Researcher: The most distinctive residue at this site is a loop tryptophan, next to a lysine, on the target, the HutD protein from Mesorhizobium. The binder is a helical miniprotein of 64 residues.

Target: MRIIRAAEHRVVPWKNGGGLTREVLVEPDPADPAQFLWRVSIATVAEAGPFSRFPGIDRSIAVLDGAGMRLDVDGEMVTLLKGDPPFRFTGEAEVRSELLDGATTDLNAMTRRGRFRHRMERVRCEELTVPTGAAETNILLFTGPVTVAGMPLDRFDALVGLGRVEKIRIRAEKPSDMLVIAIEQMGD

Starting binder: DEIEELLEKFFEIFKKASGLSEKEAREIFKEFYEEFKKAAGKGATEEELRELFRTFLFRFLYSQ

Predicted structure:
């Protein structure tokens, strides 16, 4: 089990100045430095605008903080609020966002279609929580303070586990959400 | 030398991914070139230099 502290995130300000990305964990494509096999990141969005396109990528997004956003996804409107289930869409989709009220922070999971797949779930952490992941790679991102095996973890810290994670016990004095991202390599 | 060869590889990747003309790509790449030289002068490994390039490339290519 590996811990990634929020302070370790690689911060990538966007060229357009409309926000920044914090890379939680990335699996680069060894054949193409401009690409990745999968990426987990936290975006802070300060201005309305279009999403980048990511051909060949499956995406999930969940609001972590802020009032949320309204997305126009290929002409269909989707509203995403803090606490809502993650929303899945393709990297080829034409997406534009509007902020409902001020800056919004969201979690993103991206996987290269045909090579990897992922699922993202929002799980409530209460006094004692036992995660049920079984993927090859599980990333548990916390939105509030928790204790794991006596170790304190804070907002946007993550645990990375390989294989089943049922032996992990997460204690939260105050209820908070965690986001669980399960990533599996596909055959061939 | 090896450092110049690595920079040339990075430039070609950036030019291809950005779709910019040679002249435009070189103007923007100058900022990365200075960061690269500074990191190399401080003893950055090739892996660290590749990470620096990926950060530059993603900043230029991607937003949300």
């Amino acid at each position: 089990m590996r811990i990634i502290r929020a302070a370790e995130h690689r911060v990538v300000p966007w060229k357009n100045g409309g926000g920044l990305t914090r890379e939680v964990l990335v699996e680069p494509d060894p054949a193409d430095p401009a690409q990745f096999l999968w990426r987990v990141s936290i975006a802070t969005v300060a201005e309305a605008g279009p999403f980048s396109r990511f051909p060949g990528i499956d995406r999930s997004i969940a609001v972590l903080d802020g009032a949320g956003m309204r997305l126009d996804v290929d002409g269909e409107m989707v509203t995403l609020l803090k606490g809502d289930p993650p929303f899945r869409f393709t990297g080829e989709a034409e997406v534009r966002s509007e902020l409902l009220d001020g800056a919004t922070t969201d979690l993103n999971a991206m996987t290269r279609r045909g090579r990897f797949r992922h699922r993202m779930e929002r799980v409530r952490c209460e006094e004692l929580t036992v995660p049920t992941g079984a993927a090859e790679t599980n990333i548990l991102l916390f939105t509030g303070p928790v204790t794991v095996a006596g170790m304190p973890l804070d907002r946007f810290d993550a645990l990375v586990g390989l294989g089943r994670v049922e032996k992990i016990r997460i204690r939260a004095e105050k209820p908070s959400d965690m986001l669980v991202i399960a990533i599996e390599q596909m055959g061939d | 030398d090896e450092i110049e060869e690595l920079l040339e590889k990075f430039f070609e990747i950036f030019k291809k991914a950005s779709g910019l003309s040679e002249k435009e790509a070189r103007e923007i790449f100058k900022e990365f070139y200075e960061e690269f030289k500074k990191a190399a002068g401080k003893g950055a490994t090739e892996e660290e230099l590749r990470e620096l390039f990926r950060t530059f490339l993603f900043r230029f290519l991607y937003s949300q």

Modeller: That is the target's Trp14. Every structure and outcome here is computed, not measured, with each mutation's effect inferred from how a prediction rates the interface.

Researcher: What does K16R do? Lys16, in the binder's first helix, has no lasting contact with the target.

Modeller: It is predicted to stabilize the complex, and becomes the parent sequence. Arg16 forms a salt bridge with the target's Asp32, probably because its broad guanidinium group pairs more readily with the carboxylate.

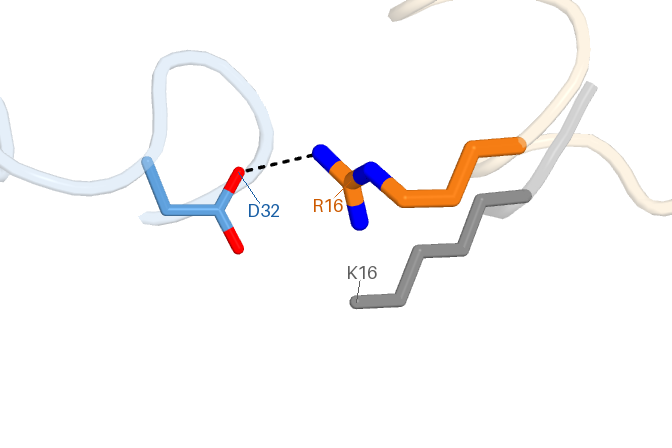
K16R beside the target's Asp32, with the old side chain gray, the new one orange and target residues blue. These views use one predicted model apiece and draw its polar contacts as dashes; the text goes by what most predictions agree on, which may be fewer bonds.

Researcher: What about I13L, E51M and Q64E together? Ile13 rests on the target's Pro33, and Glu51 pairs with its Arg10. Gln64 lies against its Trp14 and Phe51 and hydrogen-bonds to its Ser52, Arg59 and Asp106.

Modeller: The calculation strongly disfavors this mutant and cannot place it reliably, so the parent sequence stays. A new negative charge near the target's Asp106 may be repelled, but no mutation can be singled out.

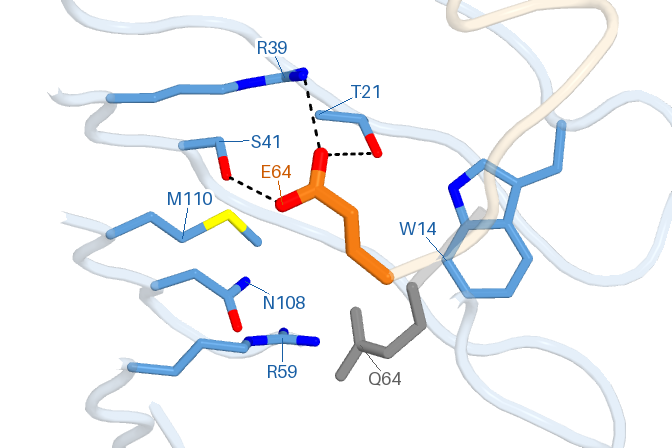
Q64E amid target residues including Trp14, Arg39 and Arg59.

Researcher: And R54M, F60Q and Y62L? Arg54 pairs with the target's Glu23, though close to its like-charged Arg10. Phe60 touches its Lys15, while Tyr62 meets its Phe54 and hydrogen-bonds to its Ala34 backbone.

Modeller: They are predicted to destabilize the complex severely and are dropped. No trustworthy arrangement emerges; removing two aromatic rings and a salt bridge at once may cost too much.

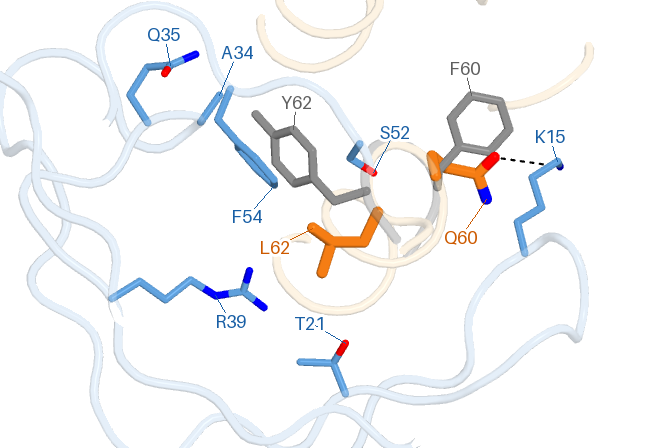
Y62L and F60Q near the target's Lys15, Ala34 and Phe54.

Researcher: How do I13S, Y62W and S63M fare? Besides those Ile13 and Tyr62 contacts, Ser63 touches the target's Trp14 and hydrogen-bonds to its Ser52.

Modeller: They are predicted to boost binding greatly, and all enter the parent sequence. Trp62 spreads over the target's Ala34, Phe36, Arg39 and Phe54. Met63 lies against its Trp14 and Asn16, keeping a backbone hydrogen bond to Ser52. The binder's Lys9 and Phe10 join Ser13 on Pro33, and Phe53 meets Ala34 as Phe58 leaves Ala34 and Phe36. The larger side chains at 62 and 63 plausibly bury more surface, though the credit belongs to the set.

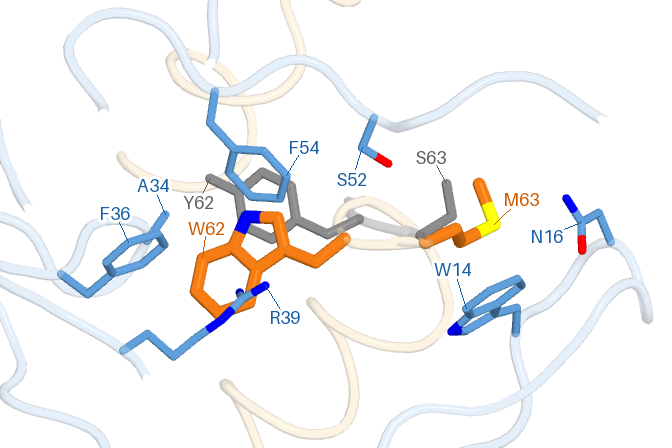
S63M and Y62W with the target's Trp14, Asn16, Phe36, Arg39 and Phe54.

Researcher: Take T55D, R59A and F60Y, in the third helix. Thr55 hydrogen-bonds to the target's Arg10 and touches its Val12. The binder's Arg59 and Phe60 both lean on Lys15, Arg59 adding a bond between backbones.

Modeller: The set is predicted to be neutral and is not kept. Asp55 makes a salt bridge with Arg10, Ala59 retains the backbone hydrogen bond, and Tyr60 still meets Lys15. Much the same interactions survive, which may explain it.

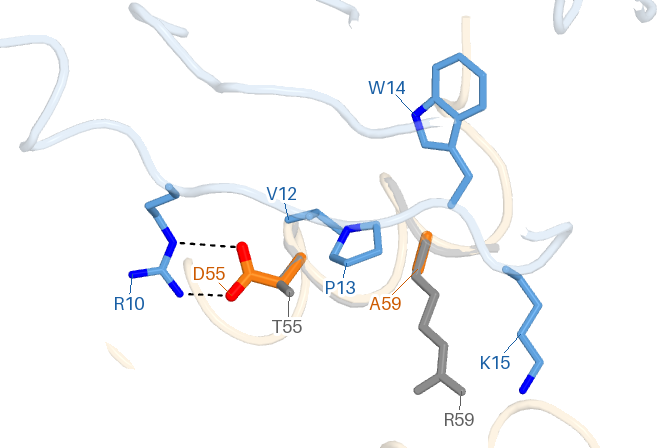
R59A and T55D by the target's Arg10, Val12 and Lys15.

Researcher: What of A17L, T55I and F58S? Ala17 only grazes the target's Ala34 and Gln35, Thr55 bonds to its Arg10, and Phe58 covers its Val12, Thr21, Glu23 and Arg39.

Modeller: This mutant is expected to hurt, so we leave it. Leu17 remains marginal, and Ile55 packs without the hydrogen bond. Ser58 touches Val12 and bonds to Arg39 but abandons Thr21 and Glu23. Lost packing could contribute, as could either of the other mutations.

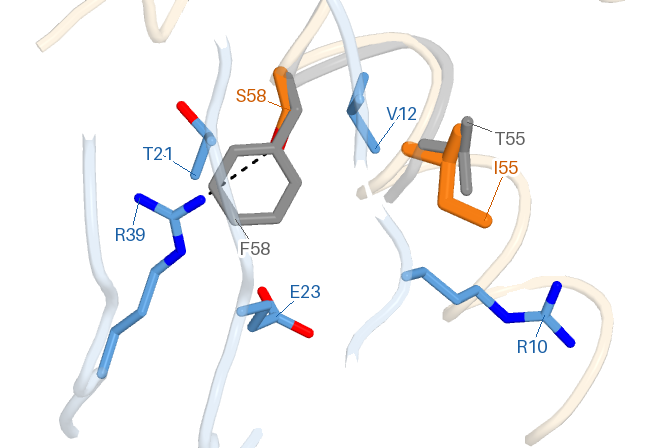
F58S and T55I facing the target's Arg10, Val12, Thr21, Glu23 and Arg39.

Researcher: Suppose we combine F10R, F58M and R59I. The binder's Phe10 sits on Pro33, its Phe58 on that strand patch, and its Arg59 on Lys15.

Modeller: The calculation shows no real preference, and the parent sequence stands. The binder's new Arg10 still meets Pro33, though Lys9 lets go. Met58 trades the target's Arg39 for its Arg10, and Ile59 adds Val12 while keeping the backbone bond. Gains and losses may cancel.

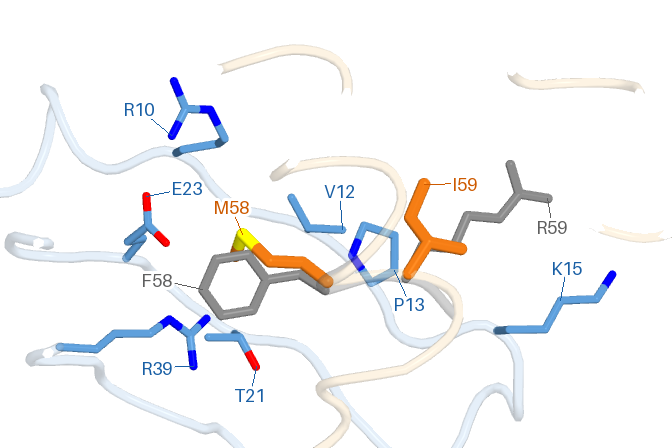
F58M and R59I with the target's Arg10, Val12, Lys15, Thr21 and Glu23.

Researcher: Does F58W alone matter, given Phe58's contacts with the target's Val12, Thr21, Glu23 and Arg39?

Modeller: It is expected neither to help nor to hurt, and is not adopted. Trp58 keeps those partners, reaches the target's Ser41 and hydrogen-bonds to Glu23. The patch seems to accept a bigger ring, but the extra contacts bring no predicted gain.

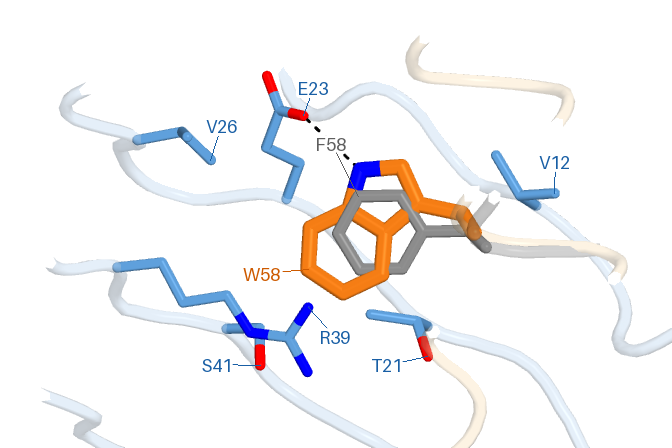
F58W over the target's Val12, Thr21, Glu23, Arg39 and Ser41.

Researcher: And F53Y? The binder's Phe53 nestles against the target's Pro33 and Ala34.

Modeller: It is predicted to be deleterious, so Phe53 stays. Tyr53 has the same partners, and the contacts offer no explanation. Perhaps a polar hydroxyl is costly in this nonpolar spot.

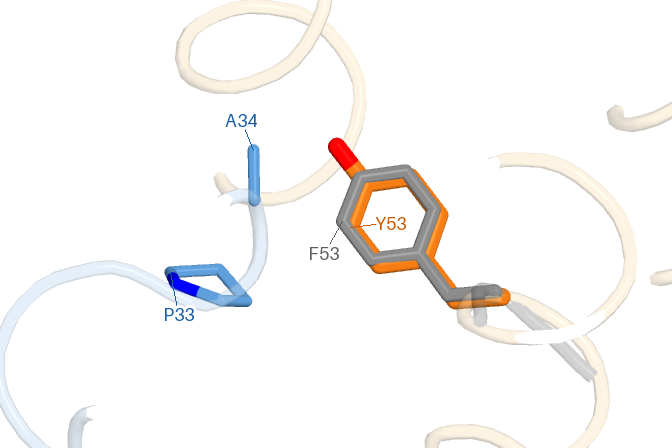
F53Y against the target's Pro33 and Ala34.

Researcher: What about A17L by itself, where Ala17 just brushes the target's Ala34 and Gln35?

Modeller: Predicted binding diminishes sharply, and Ala17 remains. The complex has no dependable placement, so crowding by leucine is only a guess. It may have contributed to the earlier triple mutant's loss, although why that loss was milder is unclear.

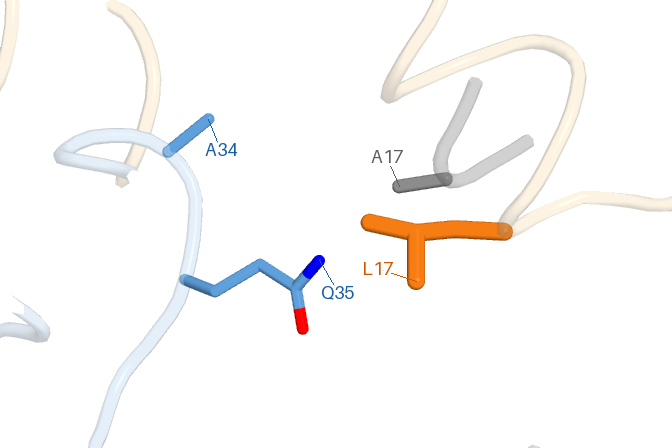
A17L near the target's Ala34 and Gln35.

Researcher: And F58M by itself, replacing the ring on the target's Val12, Thr21, Glu23 and Arg39?

Modeller: The calculation favors it, and Met58 joins the parent sequence. It keeps Val12, Thr21 and Glu23 and exchanges Arg39 for the target's Arg10. A flexible chain may follow this surface better than a rigid ring. Earlier, F10R and R59I apparently masked the benefit.

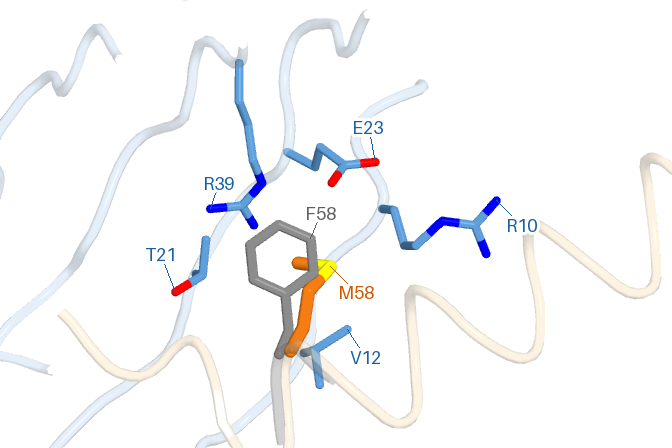
F58M among the target's Arg10, Val12, Thr21, Glu23 and Arg39.

Researcher: How about K9Y, E51D and R59A? The binder's Lys9 touches Pro33, its Glu51 pairs with the target's Arg10, and its Arg59 holds Lys15.

Modeller: Predicted stability is about unchanged, so none is kept. Tyr9 stays on Pro33 and hydrogen-bonds to the target's Ala31 backbone, while Asp51 preserves the salt bridge. Ala59 again keeps the bond to Lys15, suggesting that the backbone matters more here than the side chain.

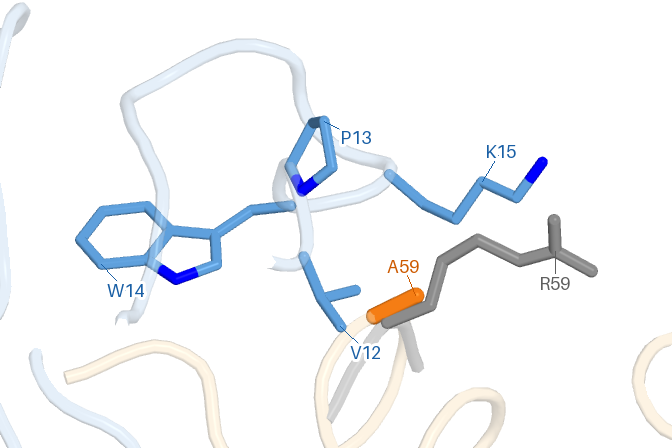
R59A alongside the target's Val12, Pro13, Trp14 and Lys15.

Researcher: E51K reverses the charge of Glu51, which packs and forms a salt bridge with the target's Arg10. What happens?

Modeller: It is predicted to be neutral, and the parent sequence is unchanged. Lys51 puts a positive charge near Arg10, and Met58 loses touch with that arginine. The salt bridge appears dispensable, perhaps because water screens the charges, making E51M a less likely cause of the earlier loss.

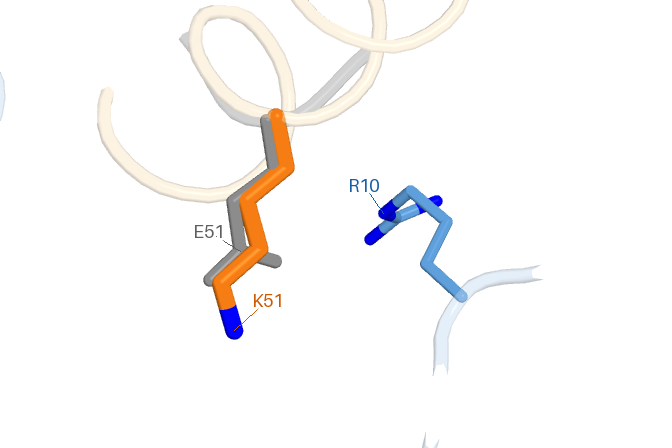
E51K next to the target's Arg10.

Researcher: What does F10L do to the binder's Phe10, on the target's Pro33?

Modeller: The calculation is indifferent, so Phe10 stays. Leu10 still covers Pro33, and the binder's Ser13 gains hydrogen bonds to the target's Asp32 and Ala34. An aromatic ring seems unnecessary here.

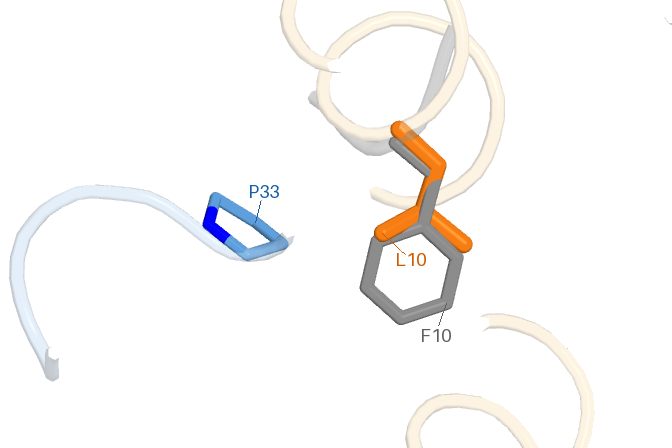
F10L on the target's Pro33.

Researcher: And F53D, L57F and Q64M? Phe53 contacts the target's Pro33 and Ala34, and Leu57 its Ala34. Gln64 meets its Trp14 and Phe51, with a backbone bond to its Arg59.

Modeller: This mutant is expected to hurt badly and is set aside. Phe57 and Met64 keep the old partners, Met64 adding the target's Ala43. Asp53 has no stable contact, and the binder's Lys9 and Ser13 come off Pro33. A charge in that nonpolar cluster is the likeliest cause, consistent with F53Y, though it is not isolated.

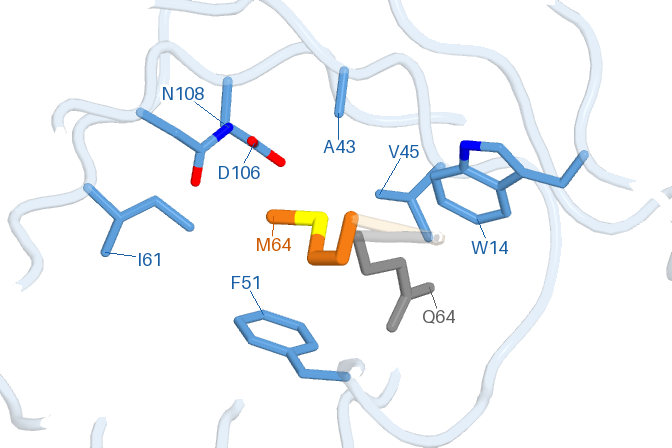
Q64M with target residues including Trp14, Ala43 and Phe51.

Researcher: Which design is best overall?

Modeller: The one carrying I13S, K16R, F58M, Y62W and S63M. It has a confidently modelled interface and is strongly favored over the start.

Final binder: DEIEELLEKFFESFKRASGLSEKEAREIFKEFYEEFKKAAGKGATEEELRELFRTFLMRFLWMQ

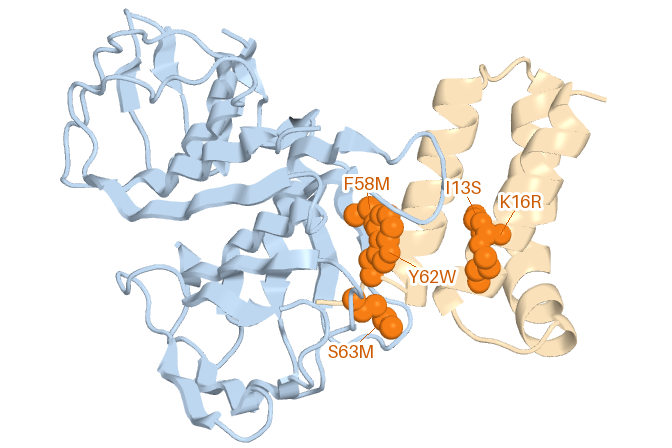
The final complex, target pale blue and binder pale orange, with side chains that differ from the start as orange spheres.

Researcher: So what does this target want from a binder?

Modeller: The predictions favor enclosing the target's Pro33 and Ala34 with the binder's Phe53, Leu57 and a nonpolar residue at 10, with Arg16 reaching for Asp32. They prefer methionine at 58, over the target's Val12 and Thr21. At the binder's tail they favor bulky Trp62 against the target's Phe36, Arg39 and Phe54, and Met63 against its Trp14, a pair supported only together with Ser13. Gln64 also rests on Trp14, and backbone hydrogen bonds hold the target's Lys15 and Ser52.

The charge at binder position 51 and the side chain at 59 look negotiable. The calculations argue against leucine at 17 and polar groups at 53 and, less certainly, against serine at 58, an acid at 64, or removing the rings at 60 and 62.